Substitutions in a nanobody against a 4Fe-4S ferredoxin-type domain

The nanobody covered a surface of loops and helices on a 4Fe-4S ferredoxin-type domain-containing protein from unclassified Bacteroidota, where a largely nonpolar patch was bordered by polar residues and lysines. All structures and binding changes described here were computed, not measured in the laboratory.

Target sequence: MKLNFFNYNNTKTDFISLNTKNCKACWKCISNCPEKIITKIVFFNHRHISLKDPNKCIGCFTCIKVCKFETIIKII

Starting nanobody sequence: QVQLVESGGGLVQVGGSLRLSCVVSGSTFRYALIGWYRQAPGKRREMVADINYRGETDYAGSVKGRFTISRDNAKKTSYLQMNNVKPEDTGVYYCRLLFRGDYWGQGTQVTVSS

Modelled complex:
């Protein structure tokens, strides 16, 4: 079990995984998620996405399509 | 079980038009990312167009302005309208569905002749 000190730093659903080091903080994936499970982390020098409700991911992969930076990876 | 069935392929003359259809069963269509890909002999399969659940489209540069992807959620069908076809458009065209999995159809042959 991974301990997160900031806003539930979840990085995986059943369908996707986040490589947050590649995130450029454009936030396009947030507005495009139909279940709105993607959230932003803005704390000190951390500006990247995270997941707030990973169990609600429906596996549509829209977030991967809109991300130009290889931040979101299909894991199936 | 998810099935994708392409249709509408065939012989078309240079400058002509053809409409491909992909009918999907066994999966939720509404939220799926739908794509069309093609493969010419001796070449790797390449993306032609895709359309997401919001209706937003993306096209390969070689087909932009000539091809139009669309979707009809009620019929669980995606269309690829191919206009002003060129010899380089010849190949097998595949429908792809991404939703909880990654699914491909059997392909439909398009042959552009002069």
């Amino acid at each position: 079990m991974k301990l997160n000190f900031f806003n539930y730093n979840n990085t995986k659903t059943d369908f996707i995984s986040l490589n947050t080091k590649n995130c450029k903080a454009c936030w396009k994936c947030i507005s495009n998620c139909p279940e709105k499970i993607i959230t932003k982390i803005v704390f000190f020098n951390h500006r990247h996405i995270s997941l707030k409700d990973p169990n609600k991911c429906i596996g549509c992969f829209t977030c991967i399509k809109v991300c130009k930076f290889e931040t979101i990876i299909k894991i199936i | 079980q998810v099935q994708l069935v392409e249709s509408g392929g065939g012989l078309v003359q240079v400058g002509g038009s053809l409409r491909l259809s992909c009918v999907v069963s066994g999966s939720t269509f509404r939220y799926a990312l739908i794509g069309w890909y093609r493969q010419a002999p001796g070449k790797r399969r390449e993306m032609v167009a895709d359309i997401n659940y919001r209706g937003e489209t993306d096209y390969a540069g070689s087909v932009k302005g000539r091809f139009t992807i669309s979707r009809d959620n009620a019929k669980k069908t995606s269309y690829l309208q191919m206009n002003n076809v060129k010899p380089e458009d010849t190949g097998v065209y595949y429908c792809r569905l991404l939703f909880r999995g990654d699914y491909w159809g059997q392909g439909t042959q398009v042959t552009v002749s002069s």

Residues were numbered sequentially along each chain, without an antibody scheme. In the starting model, binder Y31, Y53, L98, F99 and R100 lay over a patch formed by target F15, P34 and I58 through T62. Binder Y53 and R54 hydrogen-bonded to target N32. Salt bridges joined binder D50 and D58 to target K65, and binder D102 to target K74. Each mutant was built from and compared with the best design so far, called the reference.

L33Y+T57S+F99Y appeared to improve predicted binding to the target. The pose shifted, and binder position 33 left target K65 to lay its new ring against C60 and F61. Binder S57 made a backbone hydrogen bond to target K65, where threonine had had no stable contact, while Y99 kept target I58 but gave up G59 and C60. Elsewhere, binder Y53 reached target C60, and binder Y31 lost target I58. Aromatic cover of the nonpolar patch may have helped, although no substitution was isolated. All three were carried into the new reference.

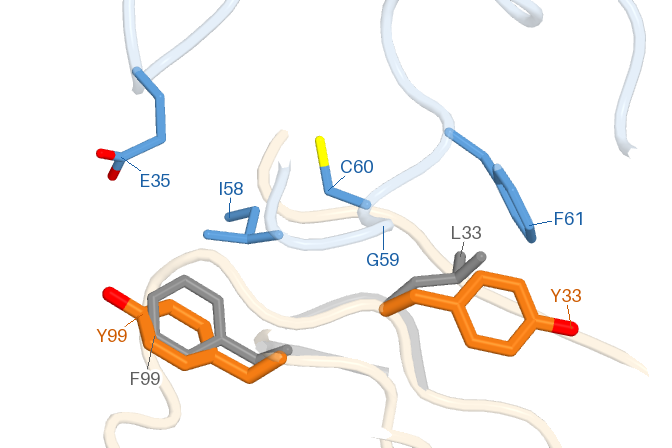
F99Y and L33Y near target I58, C60 and F61, with the old binder laid onto the new pose, old side chains in gray, new ones in orange and target residues in blue. Dashes in these pictures mark polar contacts in a single prediction; some don't hold up in repeat predictions, and the text doesn't count them.

R54Q+S57T+Y99F was tried, and binding dropped, according to the model. Binder Q54 kept the hydrogen bond to target N32 but lacked arginine's packing against N32 and T62. Binder T57 only grazed target K65, whereas F99 touched target C60 as well as I58. As the pose shifted, binder Y33 lost target C60 and F61, suggesting that its placement depended on at least one of the substituted residues. The reference was kept.

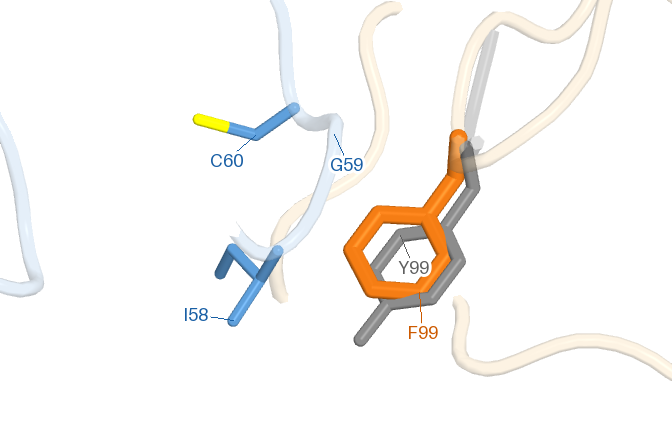
Y99F beside target I58, G59 and C60, with the old binder laid onto the new pose.

Y31H+Y53N+E56Y was flagged by the model for a possible large loss of affinity. In the reference, both binder tyrosines rested on target P34, and Y53 also met target C60, T62 and the backbone of N32. Binder E56 lay against target K65. The mutant could not be placed reliably, so its contacts were unknown. Reduced aromatic packing and the loss of an acid beside a lysine were both plausible causes.

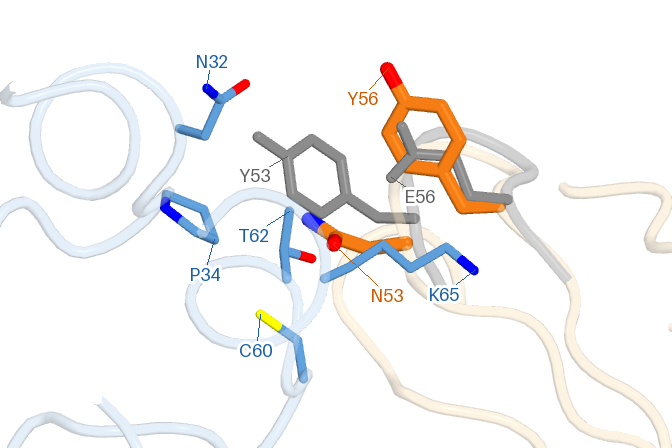
Y53N and E56Y laid onto the reference pose, near target N32, P34, T62 and K65.

Once R54K+S57N+Y99R was introduced, the predicted interaction weakened sharply. These binder positions had supplied contacts with target N32 and T62, with K65 and with I58, respectively, and no dependable arrangement emerged for the mutant. A charged arginine may have suited the target isoleucine poorly, but its effect could not be separated from the two CDR2 changes.

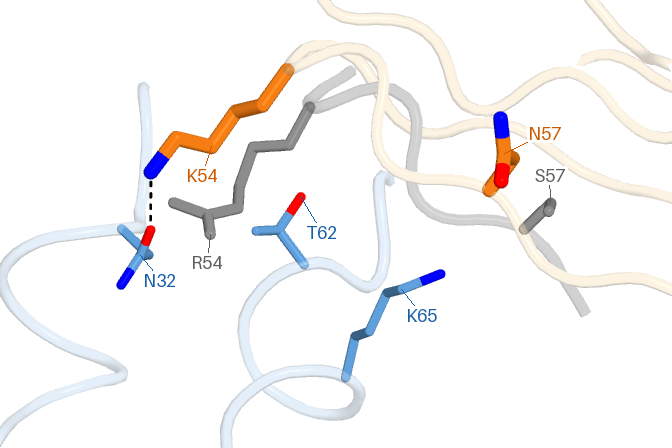
R54K and S57N with target N32, T62 and K65.

What R54A did, in the model, was greatly reduce binding. The binder's arginine had hydrogen-bonded to target N32 and lain along N32 and T62. Alanine has neither the reach nor the polar tip for this, which probably contributed to the lack of a well-defined complex.

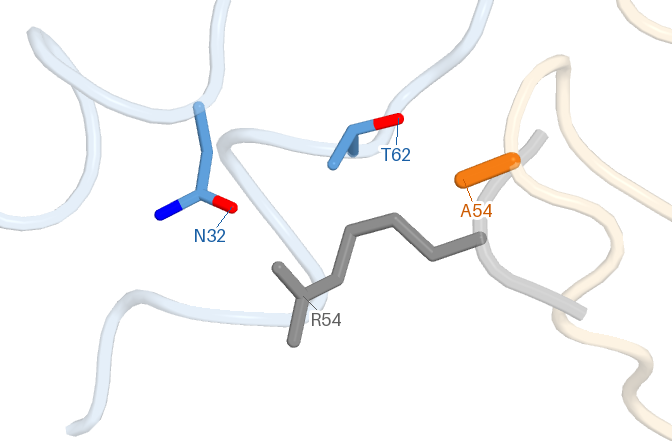
R54A with target N32 and T62.

The Y33E+D50R+D58T mutant was predicted to be a far worse binder than the reference. It removed the binder's ring from target C60 and F61, put a positive charge near target K74 and deleted the acid that had paired with target K65. Its position on the target was unresolved, and any of these apparent mismatches could have been responsible.

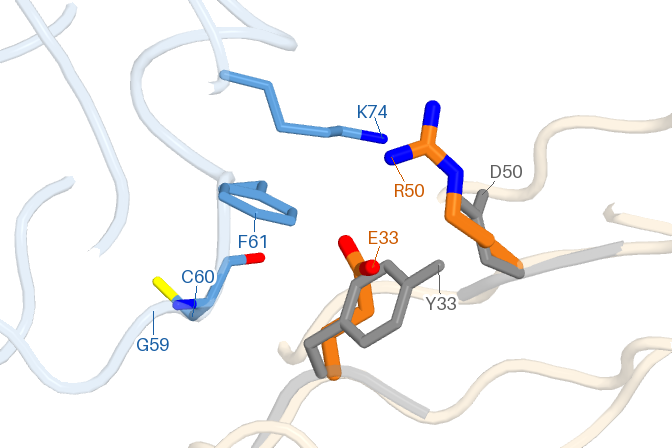
Y33E and D50R laid onto the reference pose, near target C60, F61 and K74.

R54S appeared to impair predicted binding severely. Serine can form hydrogen bonds, but it was probably too short to reach target N32 and T62 as the binder's arginine had, and the model found no convincing pose. Together with the alanine result, this suggested that a small side chain was insufficient here, polar or not.

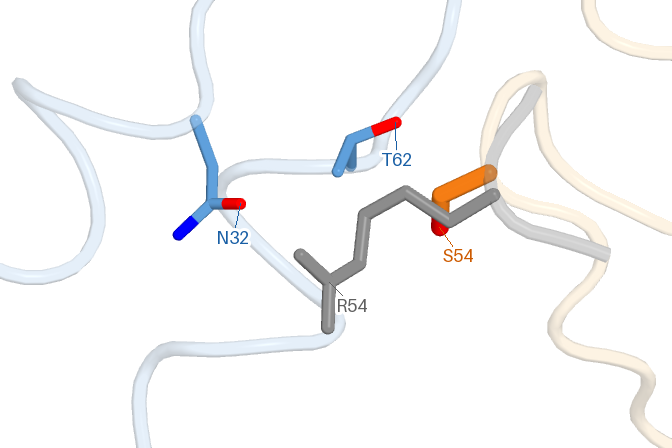
R54S laid onto the reference pose, near target N32 and T62.

Y33K was tested, and modelled binding fell steeply. Binder Y33 had presented a broad ring to target C60 and F61, and with lysine the complex became uncertain. A flexible, charged chain was presumably a poor partner for these nonpolar residues, particularly on a surface that already carried lysines.

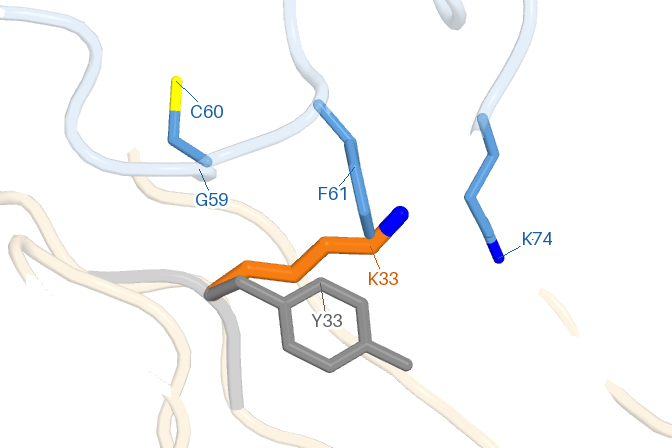
Y33K laid onto the reference pose, near target C60, F61 and K74.

For Y31S+Y53L+R54K, the model signalled a possible major loss of affinity. Both binder rings that had covered target P34 were removed, and the arginine beside target N32 and T62 became a shorter lysine. No trustworthy new contacts could be read. Both mutants containing R54K had fared badly, but each carried other changes, so the lysine's own effect remained unknown.

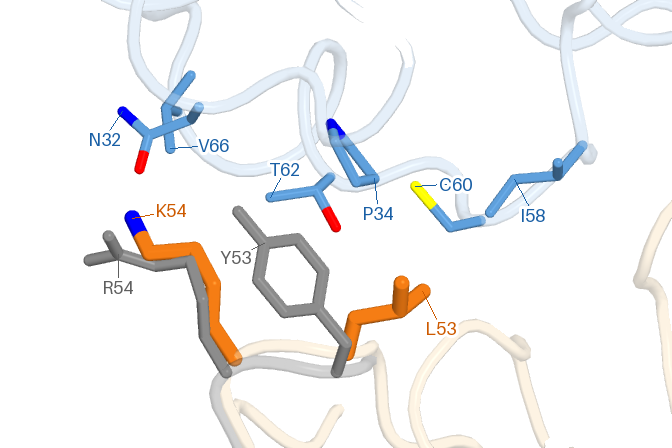
Y53L and R54K laid onto the reference pose, near target N32, P34, C60 and T62.

With E56R in place, the computed interaction became much weaker. Binder E56 had rested against target K65, and the mutant had no settled position. Although the glutamate had not formed a salt bridge, reversing its charge next to a lysine could have turned attraction into repulsion.

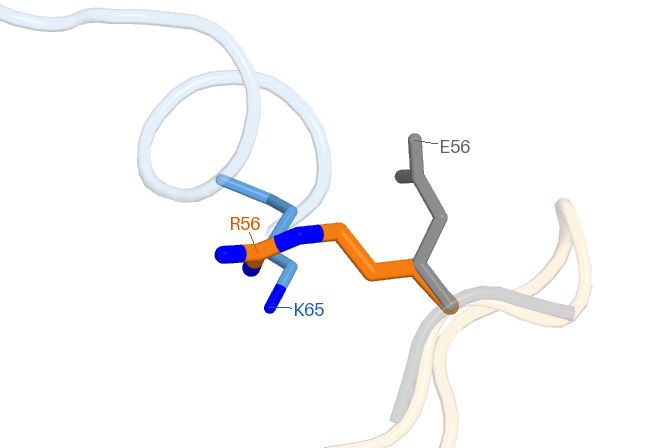
E56R laid onto the reference pose, near target K65.

The predicted effect of Y33F+D58E+R100L was to reduce binding greatly. The binder lost the hydroxyl of the ring over target C60 and F61, lengthened the acid paired with target K65 and gave up the arginine lying along target I58. The first two changes were chemically conservative, but this mutant, which could not be positioned with confidence, did not show whether they were tolerated.

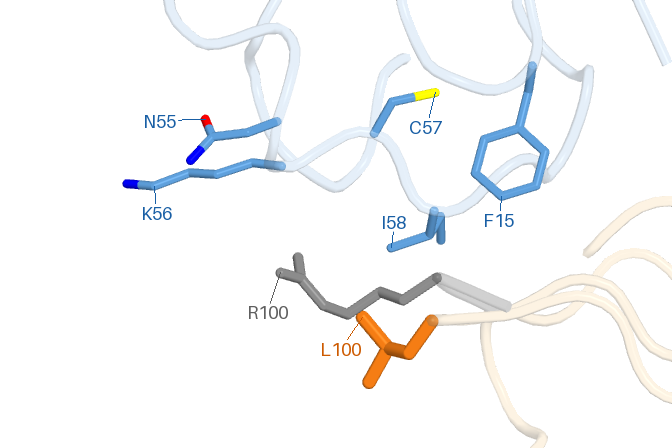
R100L from the triple mutant laid onto the reference pose, near target F15 and N55 through I58.

The D50W mutant was expected to bind far less well than the reference. Binder D50 had only brushed target K74, so its direct contacts did not explain so large a loss. No reliable structure resulted, leaving crowding by the indole and the removal of negative charge near the target's lysines as possible reasons.

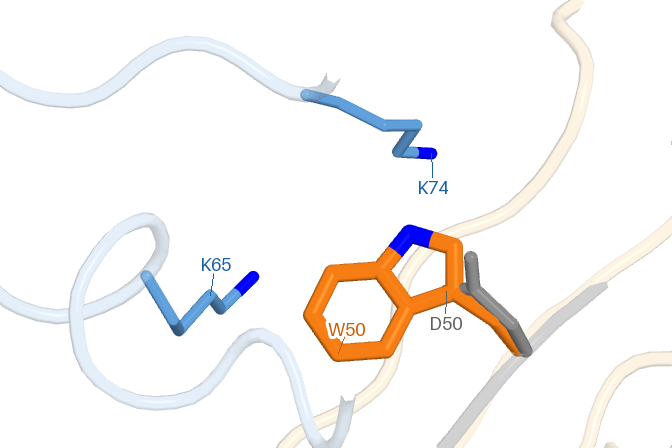
D50W laid onto the reference pose, near target K65 and K74.

D50Y likewise appeared to impair modelled binding severely. The binder again lost the aspartate near target K74 and had no clear orientation. That a smaller ring bearing a hydroxyl also fared badly pointed to a preference for small size, negative charge or both.

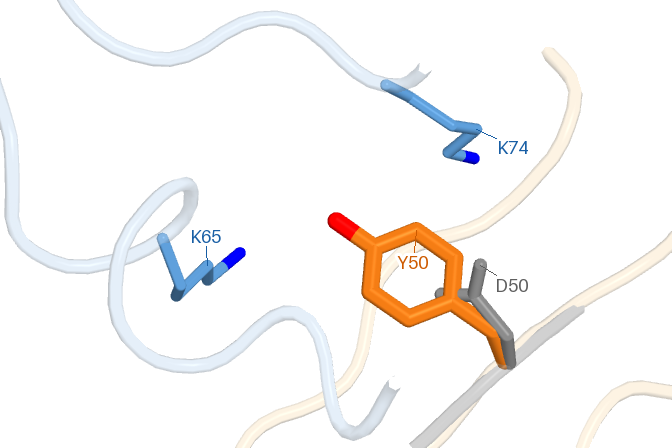
D50Y laid onto the reference pose, near target K65 and K74.

Y99K was tried, and binding dropped steeply in the prediction. Binder Y99 had packed against target I58, as phenylalanine had in other designs, whereas lysine yielded no credible complex. The isoleucine therefore seemed better served by an aromatic face than by a charged chain, consistent with the earlier mutant containing Y99R.

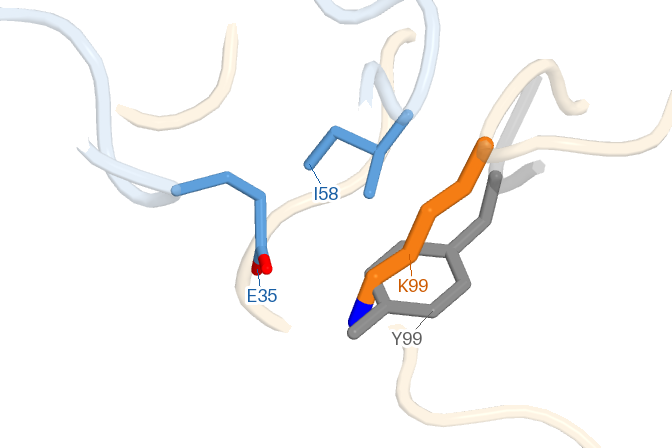
Y99K laid onto the reference pose, near target E35 and I58.

Y33K+L98Y+Y99A was flagged for a large predicted loss of affinity. Besides removing the binder's rings at 33 and 99, it enlarged L98, which had nestled among target F15, G59, F61 and I76. The resulting interface was undefined. Because Y33K alone had caused a large loss, little could be concluded about the other two substitutions.

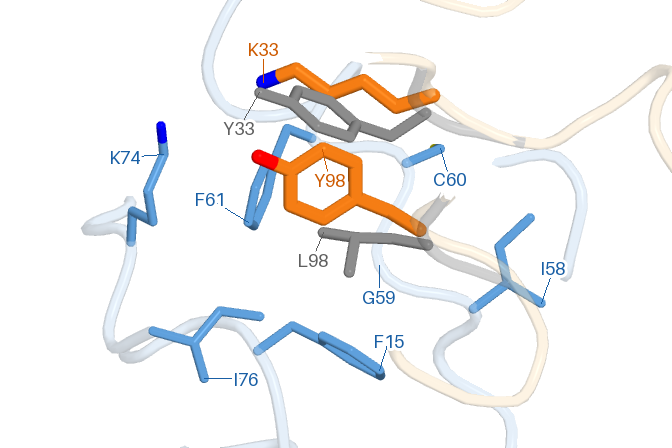
L98Y and Y33K laid onto the reference pose, near target F15, C60, F61 and I76.

Once R100L was introduced by itself, the modelled interaction weakened greatly. Binder R100 had packed against target I58 and shared a backbone-to-backbone hydrogen bond with it. Leucine could in principle do both, so these contacts did not explain why the pose became unreliable. Arginine's length or charge may have mattered, and this substitution could have accounted for the earlier Y33F+D58E+R100L result. The reference still carried only L33Y+T57S+F99Y.

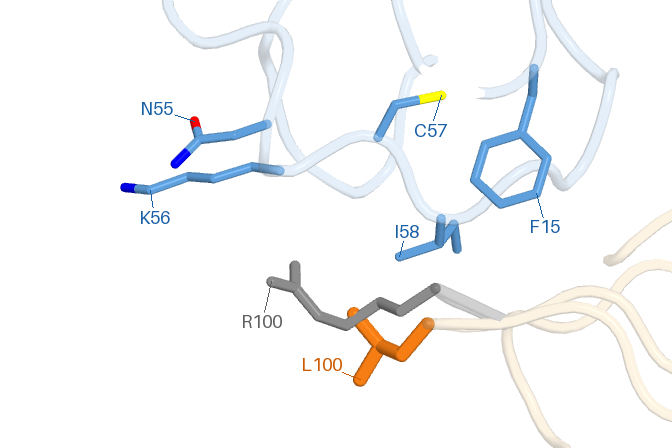
R100L alone laid onto the reference pose, near target F15 and N55 through I58.

What L98V did, according to the model, was boost binding. The binder's valine touched the same target residues as leucine had: F15, G59, F61 and I76. Elsewhere, binder D102 came to rest on target I76, and binder R54 stopped packing against target N32. The shorter branched side chain may have let CDR3 settle more comfortably on this nonpolar site. L98V was added to the reference.

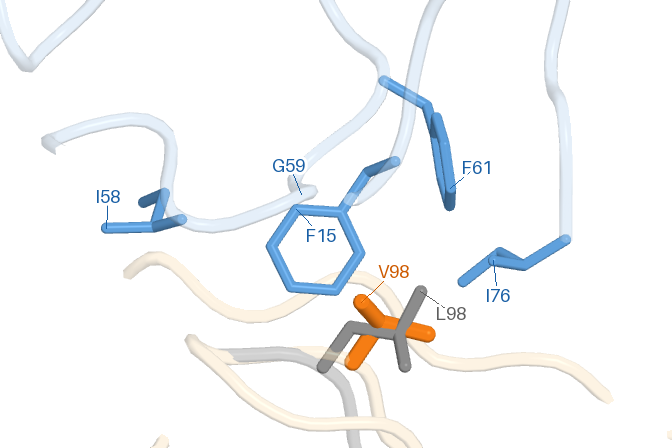
L98V with target F15, G59, F61 and I76.

The N52D mutant was predicted to be a better binder than that reference. Binder N52 had made only glancing contact with target C60, T62 and K65, whereas aspartate hydrogen-bonded to T62 and packed against K65. A similar shape with a negative charge probably suited the neighbouring lysine. Binder R54 gained packing on target T62 but lost its hydrogen bond to N32, while binder Y53 and E56 lost target C60 and K65, respectively. N52D was retained.

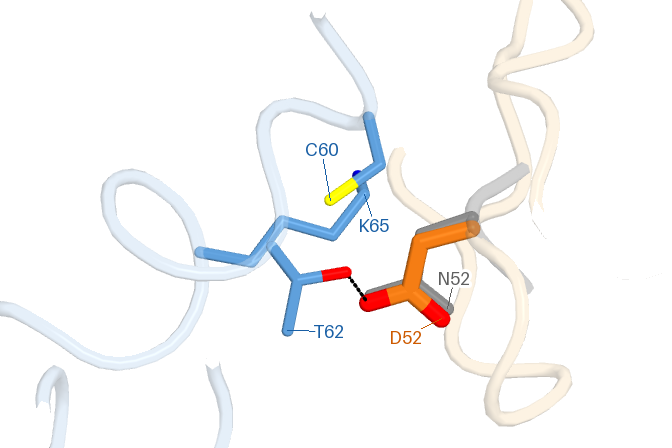
N52D with target C60, T62 and K65.

The best design overall was L33Y+N52D+T57S+L98V+F99Y. It was predicted to bind far better than the starting nanobody, and its interface was modelled with confidence.

Final nanobody sequence: QVQLVESGGGLVQVGGSLRLSCVVSGSTFRYAYIGWYRQAPGKRREMVADIDYRGESDYAGSVKGRFTISRDNAKKTSYLQMNNVKPEDTGVYYCRLVYRGDYWGQGTQVTVSS

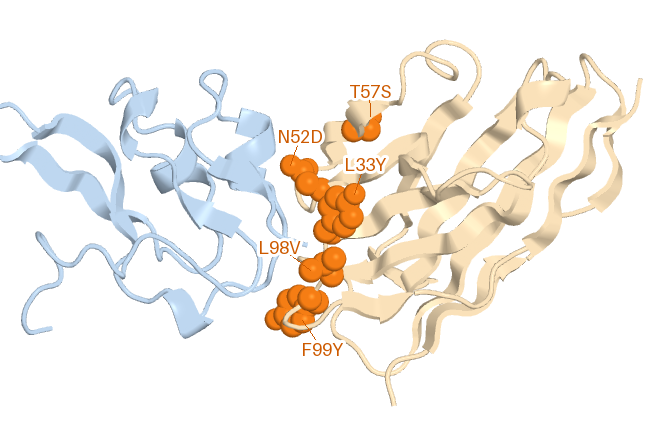
The whole final complex, with the target in pale blue, the binder in pale orange and side chains that differ from the start as orange spheres.

Taken together, the predictions favored aromatic and compact nonpolar side chains over the target's hydrophobic patch. Binder Y33 covered target C60 and F61, binder Y99 covered target I58, and binder Y31 and Y53 rested on target P34, although these last two tyrosines were never varied alone. At binder position 98, valine was preferred to leucine against target F15, G59, F61 and I76.

Around that patch, the predictions favored acids facing the target's lysines. In the final model, binder D50 formed salt bridges with target K65 and K74, binder D58 paired with K65, and binder D52 lay against K65 while hydrogen-bonding to target T62. Two binder arginines were also worth keeping: R54, on target T62, seemed to need its length more than its bond to N32, and R100 lay along target I58 and ended in a salt bridge with target E35. Binder S57 was retained, but its own contribution was not established. The binder changes to avoid, each strongly disfavored on its own, were lysine at 33 or 99, a bulky aromatic at 50, a small residue at 54, arginine at 56 and leucine at 100.